Designing a nanobody against a Tolypothrix methyltransferase

The target is a methyltransferase family protein from Tolypothrix bouteillei, possibly just one domain of it: MENQSRTPSPALFLSTVNAYQRTAAIKAAIELDVFTAIGSGVEEATSLAQKCQTSERGMRILCDYLAIAGFLIKEAGGYKLTPDSAMFLVPSSKAYVGSTIEFILSPSITNAFDNLSTAVRQGNCNVSYRNPGARASSVGQVC

The starting nanobody, numbered sequentially along its chain, is: DVQLQASGGGSVQAGGSLRLSCVASQNILDFFFVGWYRQVPGSQRERVALIVEENAYYAGSVEGRFTISRDNAKNSIYLQMNNLKPEDSAVYYCRAQSYGDYWGQGTQVTVSS

Backbone model:
């Protein structure tokens, strides 16, 4: 437990700039049905690659990254789902939320953010990002 | 367990407005995702609007015309629908997801030209 000011660090910047890698990895895993395959008992990279119709090297890289990111647990011999991934990222679960990526990560939304600096400069609000609560604390629209 | 009651549909002329309401039987802050979907007969149910945490997301076809909101005190989710077009005619369903997946019964919106 530390009560003193910390030295300035680029950590927030670096983690923010690199966040697209986590987004891309989770999107790929959902599109390839990786969580489904692991949840059904297919836990080794070679078997996962066969089940999901990918290269073994690609599957190993993806699943290793997902383990580092906290979506999988890497054990000797393979990968297992975390409790969170089992609950929310396997389609047979009543709490499955993976399909929301089709909406949240659609090209229309992601492309609007690619042009954010232009929108800010011109005052064109091309990104719709609203705080939907009764008490609005932020606006997702840039003007 | 969780019940969602949708209302506010009706008939309106093109260019008109409607406000849909969905009342939940529990605190709406307990849901991870709340949203509105619509379905035209013979088609799949499509996403219209979604609230995730503090952010709202919209289908491109309704962007700038529809606004999703919630009133936590009333356990209610709303869809304000402005500048309605005949293409917006559908049955509208509210949805709420937590550890379970819950749907309202639907409310018909009909927009005449």
């Amino acid at each position: 437990m530390e009560n003193q000011s910390r030295t300035p660090s680029p950590a927030l910047f670096l983690s923010t700039v690199n966040a697209y890698q986590r987004t891309a990895a989770i999107k790929a895993a959902i599109e390839l049905d990786v969580f489904t395959a692991i949840g059904s008992g297919v836990e080794e990279a070679t078997s996962l690659a066969q089940k999901c119709q990918t290269s073994e090297r690609g599957m190993r890289i993806l699943c290793d990254y997902l383990a580092i990111a906290g979506f999988l647990i890497k054990e000797a011999g393979g990968y297992k789902l975390t409790p969170d991934s089992a609950m929310f990222l396997v389609p047979s679960s009543k709490a499955y939320v993976g399909s929301t990526i089709e909406f949240i990560l659609s090209p229309s939304i992601t492309n609007a953010f690619d042009n954010l600096s232009t929108a800010v400069r011109q005052g064109n609000c091309n990104v719709s990002y609203r705080n939907p609560g009764a008490r609005a604390s932020s606006v997702g629209q840039v003007c | 367990d969780v019940q969602l009651q949708a209302s506010g549909g009706g008939s309106v002329q093109a260019g008109g407005s409607l406000r849909l309401s969905c009342v939940a039987s529990q605190n709406i802050l307990d849901f991870f995702f709340v949203g509105w979907y619509r379905q035209v007969p013979g088609s799949q149910r499509e996403r219209v609007a979604l609230i995730v945490e503090e952010n709202a997301y919209y289908a491109g076809s309704v962007e700038g015309r529809f606004t999703i909101s919630r009133d936590n005190a009333k356990n209610s989710i709303y869809l304000q629908m402005n500048n309605l077009k005949p293409e917006d005619s559908a049955v509208y369903y509210c949805r709420a997801q937590s550890y379970g997946d819950y749907w309202g019964q639907g409310t018909q919106v009909t927009v005449s030209s």

All structures and outcomes here are computed predictions rather than measurements, and real binding may differ.

The first step mutates the nanobody's CDR2 with I51->R and N55->A, a pair predicted to be harmless. Position 51 has no consistent contact with the target as either isoleucine or arginine. N55 only grazes the target's Y129 and R130, while the alanine settles against R130. That small contact brings no clear benefit, so the starting nanobody remains the template, the design on which new mutations are made.

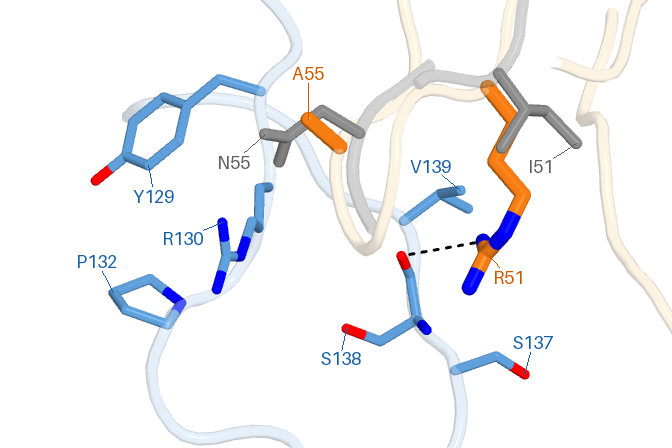
Binder mutations I51->R and N55->A near target Y129, R130 and P132, with old side chains in gray, new ones in orange and target residues in blue. Dashes in these pictures mark polar contacts in a single prediction; the discussion ignores those that don't recur across predictions.

Step two combines F33->E in CDR1 with S98->D in CDR3, and comes out ahead in the prediction. F33 rests against the target's V97, whereas the glutamate lies against target T100 and hydrogen bonds to it. A carboxylate is a natural partner for a threonine hydroxyl. Binder position 98 stays peripheral, still brushing target A95 but no longer F88. Elsewhere, binder V52 gains contact with target I104, and binder Y57 loses its packing with target F103. The new hydrogen bond is a plausible source of the gain, though the mutations are not tested separately. Both enter the template.

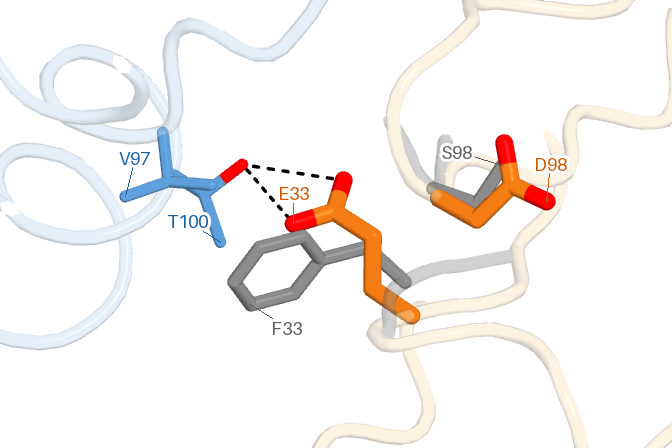
F33->E and S98->D on the binder, with target V97 and T100.

Next comes Q97->E in CDR3, which is expected to reduce affinity sharply. In the template, Q97 hydrogen bonds to the backbone of target K94 and Y96 and lies against A95. With glutamate, the nanobody has no reliable placement on the target. The two side chains are nearly the same shape, but glutamine's amide can donate hydrogen bonds and a charged carboxylate cannot, so this stretch of target backbone probably needs a donor. Q97 stays.

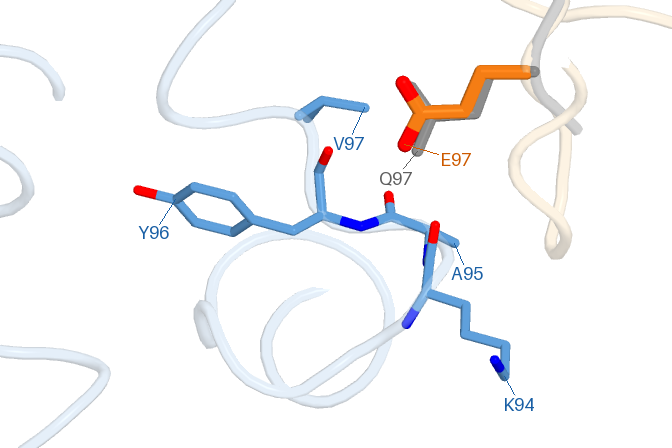
Binder Q97->E, overlaid on the template's pose beside target K94, A95, Y96 and V97.

With L50->F and Y58->N in CDR2, the modelled interaction gets much weaker. L50 normally sits against the target's F103, while Y58 only skims target F103, I109 and S128. The variant cannot be placed with confidence. A rigid ring at binder position 50 might crowd the target's F103, but the asparagine could also contribute, and neither mutation is kept.

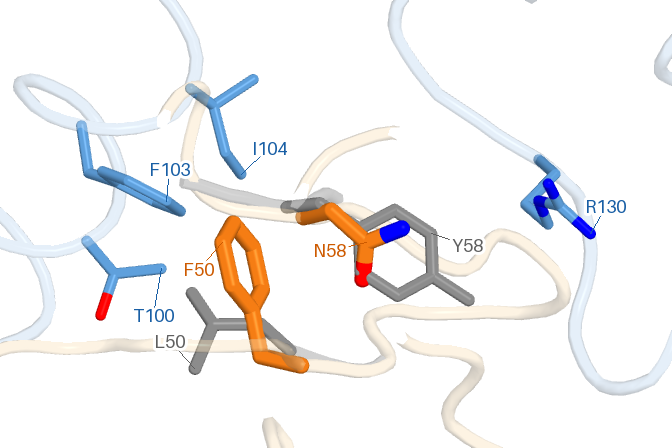
Binder L50->F and Y58->N in the template's pose, with target T100, F103, I104 and R130.

Step five, D98->E, lengthens a CDR3 side chain by one carbon and underperforms in silico. The aspartate has a glancing contact with target A95, and the glutamate has equally faint ones with A95 and F88. The charge is unchanged, and these contacts do not explain the loss. The template keeps D98.

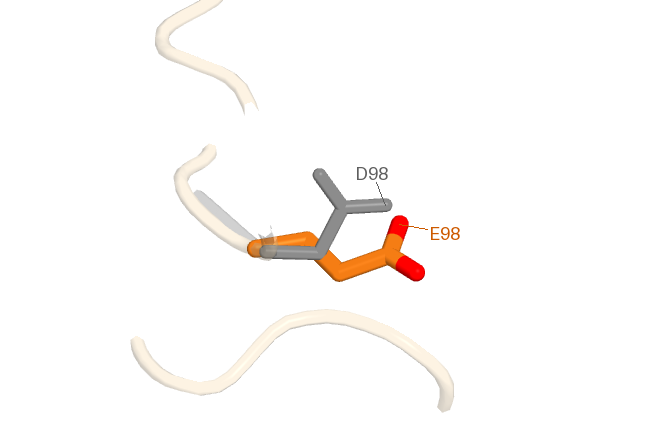
A close-up of D98->E on the binder.

The CDR2 pair I51->V and E54->R comes out behind in the prediction. I51 now rests on the target's P132, a contact the shorter valine does not maintain. At position 54, light contact with target N131 and P132 gives way to light contact with Y129 and R130. The nanobody shifts, bringing its Y57 against target F103. Either the lost packing or a positive charge near target R130 could be responsible, and both mutations are dropped.

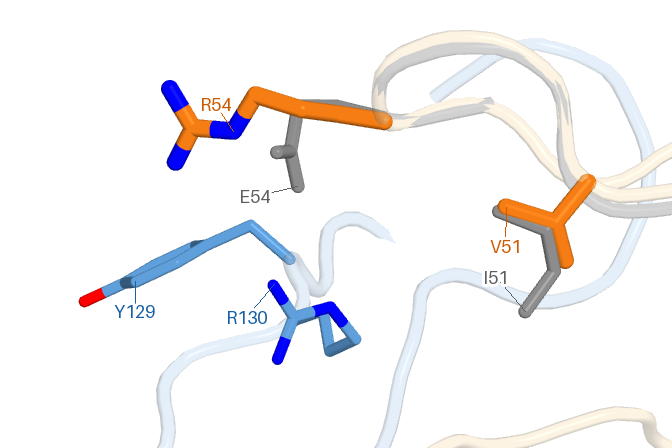
I51->V and E54->R near target Y129 and R130, with the old binder overlaid on the new pose.

Step seven tries F32->M in CDR1 with Y58->V in CDR2, and is predicted to be very harmful. The template's F32 meets the target's F88, one aromatic ring against another, whereas Y58 makes only marginal contacts. No dependable complex emerges for the variant. Methionine is hydrophobic but flexible, and may be a poor substitute for a flat ring, although this step alone cannot separate the two mutations. The template is unchanged.

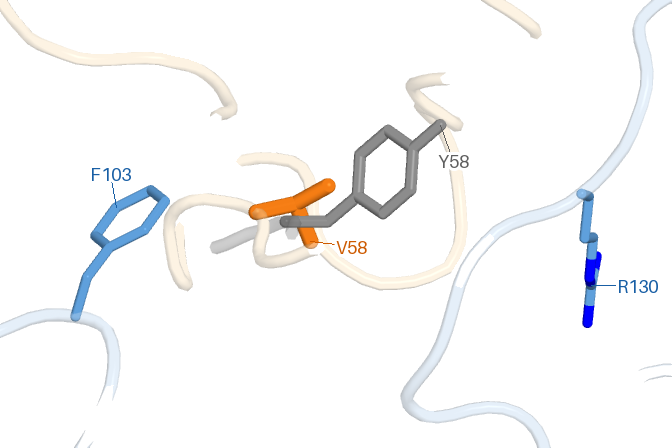
The binder's Y58->V mutation, with target F103 and R130.

Combining Y57->L with D98->N leaves the design far behind in the prediction. Y57 lies against the target's I104 and D98 hardly reaches target A95, while the variant's position is too uncertain to read contacts from. The tyrosine has more packing to lose, which suggests that leucine cannot replace its broad ring, but the lost charge may matter too. Neither is carried forward.

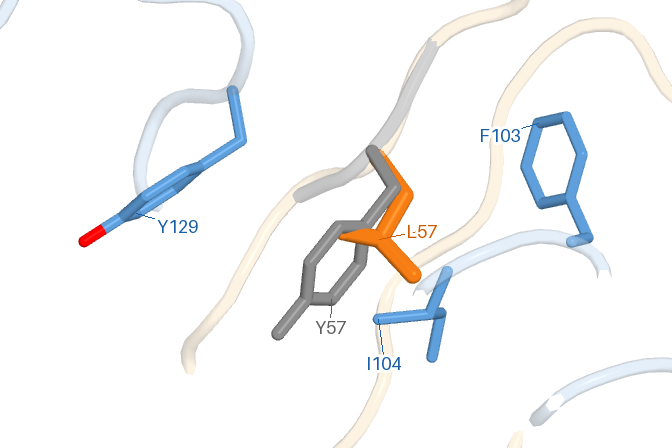
Binder Y57->L, laid onto the template's pose near target F103, I104 and Y129.

Step nine makes a single CDR2 mutation, A56->L, and the modelled interaction becomes far weaker. A56 forms a backbone-to-backbone hydrogen bond with target R130 and tucks against P132. With leucine, there is no convincing binding arrangement. Two backbones this close constrain the neighbouring side chain, and leucine's branched shape may fit badly against the target loop. The alanine is retained.

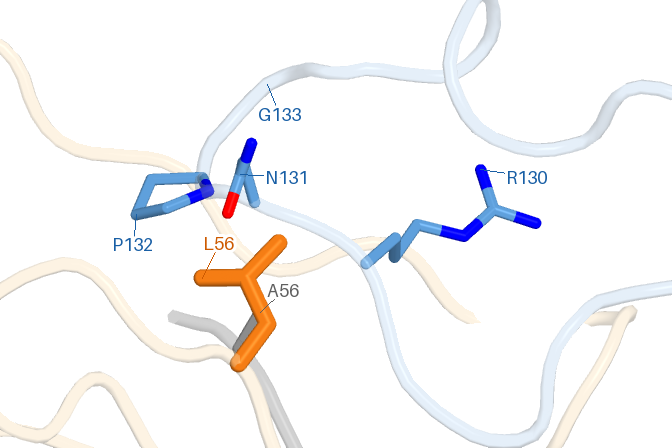
Binder A56->L in the template's pose, beside target R130, N131, P132 and G133.

The next step introduces two isoleucines, F32->I and A56->I, and underperforms badly in silico. It removes the ring that meets target F88 and puts a branched side chain where the binder's backbone pairs with target R130. The variant has no trustworthy placement. Either change could plausibly disrupt the fit, and both are discarded.

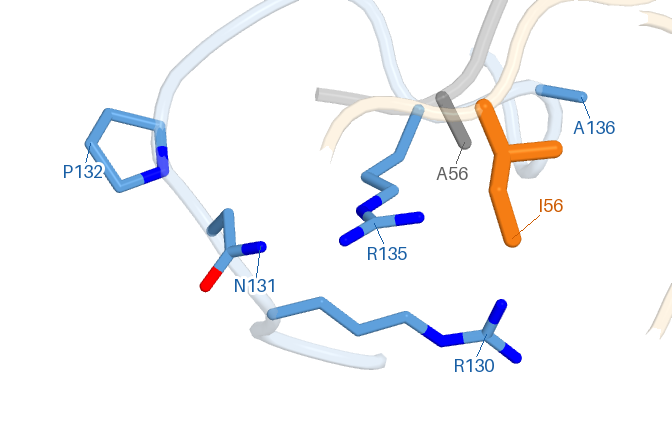
Binder A56->I, with target R130, N131, P132, R135 and A136.

Together, N55->R and Y57->E in CDR2 are expected to reduce affinity greatly. N55 only skirts the target loop from Y129 to P132, while Y57 covers target I104. The prediction finds no clear position for the variant. A carboxylate is a poor partner for isoleucine's hydrocarbon surface, and the new arginine may also be unwelcome near target R130. The template stays as it is.

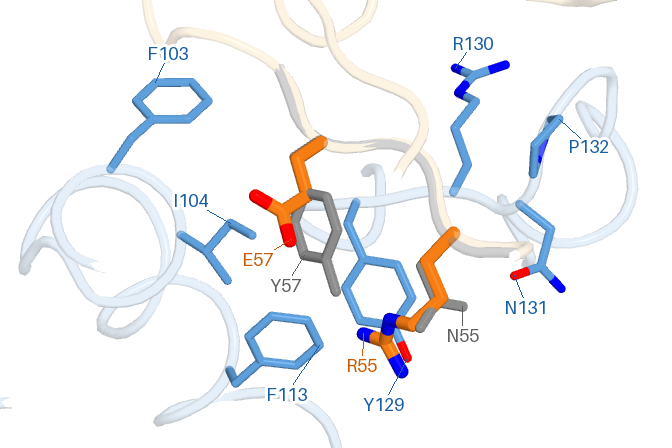
Binder N55->R and Y57->E, overlaid on the template's pose near target F103, I104, Y129 and R130.

Step twelve, Y58->R, comes out level in the prediction. In place of tyrosine's faint contacts with target F103, I109 and S128, the arginine lies against target Q141 and hydrogen bonds to it. The nanobody moves, bringing its E54 against target R130 and its A59 against target F103. Extra contacts need not add up to a better design, and the mutation is not adopted.

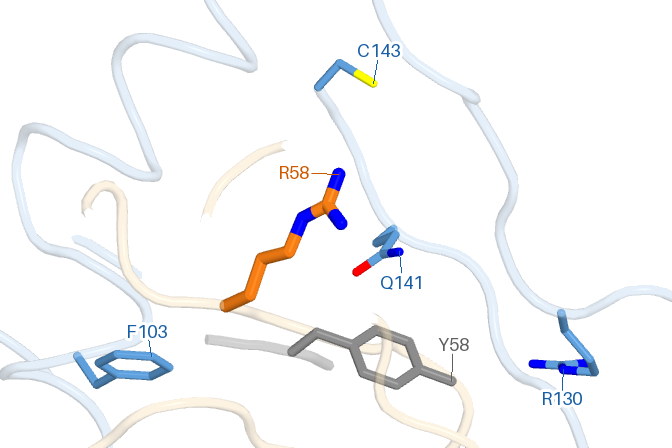
Binder Y58->R, with target F103, R130, Q141 and C143.

F31->M in CDR1 is predicted to be helpful. Neither side chain makes a lasting contact with the target, so direct contacts do not explain the gain. The pose does change: binder E54 now leans on target R130, and binder E33 loses its packing against target T100. The effect may be indirect, perhaps through the way CDR1 settles. M31 joins the template.

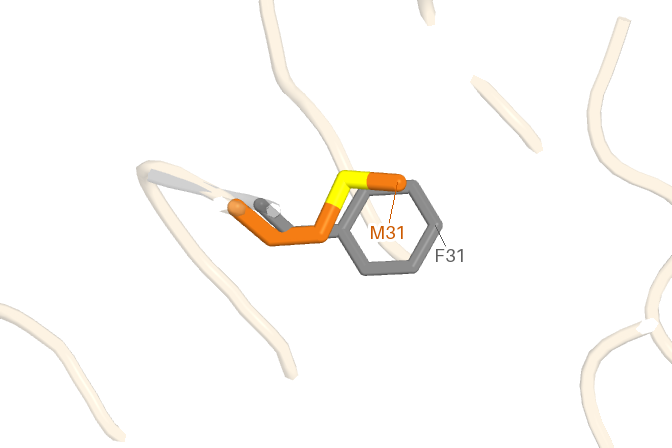
F31->M, with the old binder laid onto the new pose.

Step fourteen takes Y58->V on its own, and the modelled interaction is about as strong as before. Valine still brushes target F103 and I109, though not S128. Binder E33 and L50 gain packing against target T100, and L50 also reaches target I104, while the binder's framework residue R47 loses a hydrogen bond and packing with target S99. These changes may offset each other, and Y58 stays. The result also points to F32->M as the likelier problem in step seven, although the template has changed a little since then.

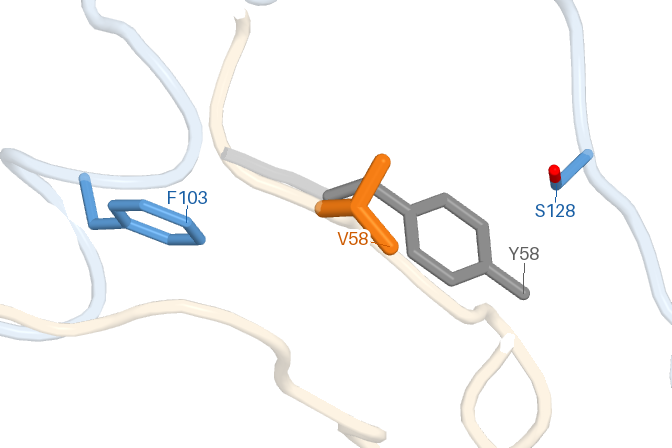
Binder Y58->V beside target F103 and S128.

Pairing L50->D in CDR2 with Y99->F in CDR3 is predicted to be highly harmful. L50 offers a nonpolar surface to target F103, and Y99 rests on target M87 and F88. The variant yields no credible complex. Aspartate puts a charge against an aromatic ring, which seems more disruptive than removing tyrosine's hydroxyl, but neither mutation is isolated here. Both are left behind.

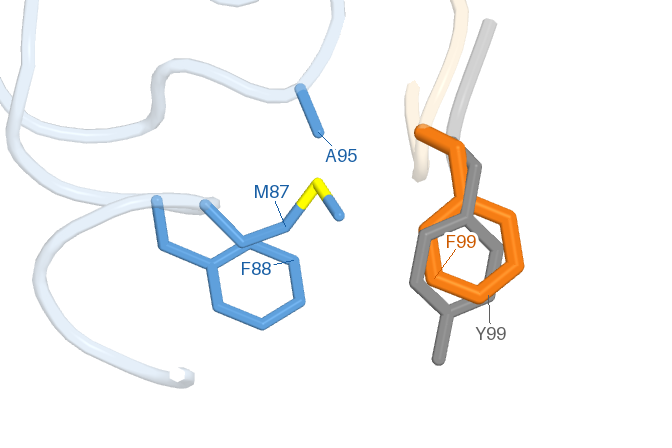
Binder Y99->F in the template's pose, with target M87, F88 and A95.

Step sixteen, A56->I with Y57->K, falls far behind in the prediction. In the current template, A56 touches target V139 and Y57 spans target I104 and I109. Where the variant would sit is unclear. Lysine replaces an aromatic ring with a flexible, charged chain on a hydrophobic patch, and isoleucine may again be an awkward shape next door. Neither enters the template.

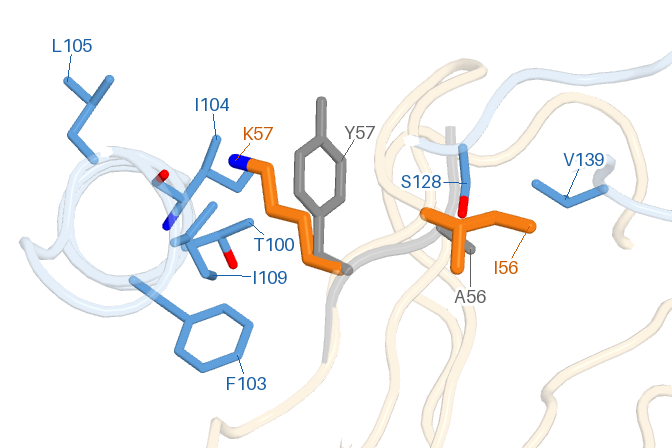
Binder A56->I and Y57->K, laid onto the template's pose near target F103, I104, I109 and V139.

A design carrying L50->I and A56->F outperforms the template in silico. Isoleucine preserves leucine's contact with target F103. Phenylalanine trades alanine's contact with target V139 for packing along R130 and N131. Binder R47 gains a hydrogen bond to the backbone of target S99, binder Y57 regains target F103, and binder E54 comes away from target R130. Size alone therefore seems not to explain the earlier losses at binder position 56: a flat ring may lie along the loop where branched side chains fit poorly. The credit belongs to the pair, and both are carried forward.

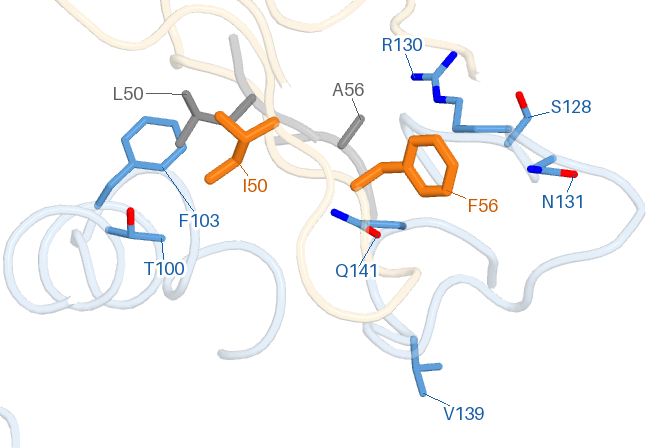
Binder L50->I and A56->F, with target T100, F103, R130, N131 and V139.

With E54->G and Y57->P in CDR2, the modelled interaction weakens dramatically. E54 has no persistent target contact, but Y57 lies across target F103, I104 and I109. The variant cannot be positioned reliably. Proline removes that broad ring and restricts the backbone, while glycine loosens it nearby, so both packing and loop shape may suffer. The mutations are set aside.

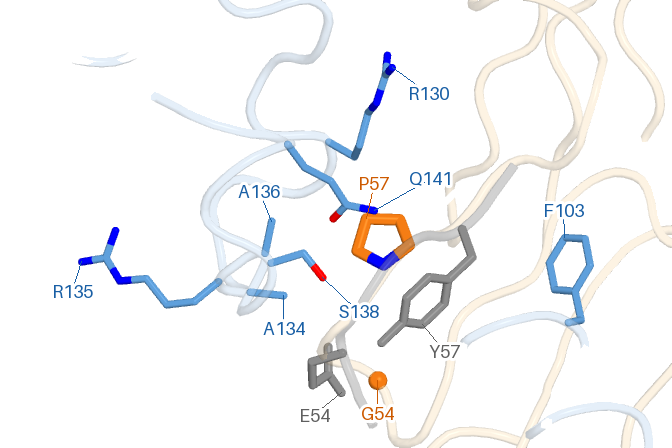
Binder E54->G and Y57->P, overlaid on the template's pose near target F103, R130 and R135.

The best design overall carries F31->M, F33->E, L50->I, A56->F and S98->D. It comes out far ahead of the starting nanobody in the prediction, and its interface is modelled with confidence.

Its sequence is: DVQLQASGGGSVQAGGSLRLSCVASQNILDMFEVGWYRQVPGSQRERVAIIVEENFYYAGSVEGRFTISRDNAKNSIYLQMNNLKPEDSAVYYCRAQDYGDYWGQGTQVTVSS

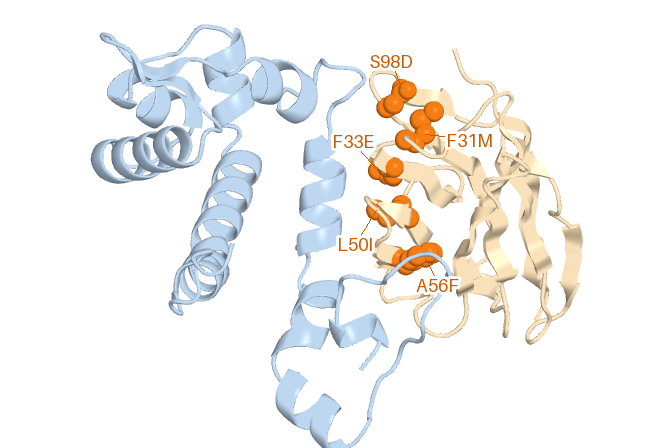
The whole final complex, with the target in pale blue, the binder in pale orange and side chains that differ from the start as orange spheres.

Against this target, the predictions favor hydrophobic cover for the helical residues F103, I104 and I109, supplied by the binder's I50, V52, Y57 and A59. Leucine or isoleucine suits binder position 50, and every design that replaces Y57 fares far worse, though always with a second mutation. The target's M87 and F88 form another hydrophobic patch, where the binder's aromatic F32 and Y99 are favored. Along the target loop at R130 and N131, the preferred binder residue is the flat F56, at least alongside I50.

Hydrogen bonds complete the modelled interface. The binder's Q97 offers an amide to the backbone of target K94 and Y96, its E33 pairs with target T100, and its framework R47 reaches target S99 and T100 while resting on F103. Binder position 58 tolerates arginine or valine, whereas positions 31 and 98 matter despite little direct contact, favoring methionine and aspartate respectively.

On the binder, the predictions argue most directly against glutamate at 97 and leucine at 56, and more mildly against glutamate at 98. With less certainty, because the mutations come in pairs, they also discourage isoleucine at 56, phenylalanine at 50, charged residues at 50 or 57, and giving up the aromatic rings at 32 and 57.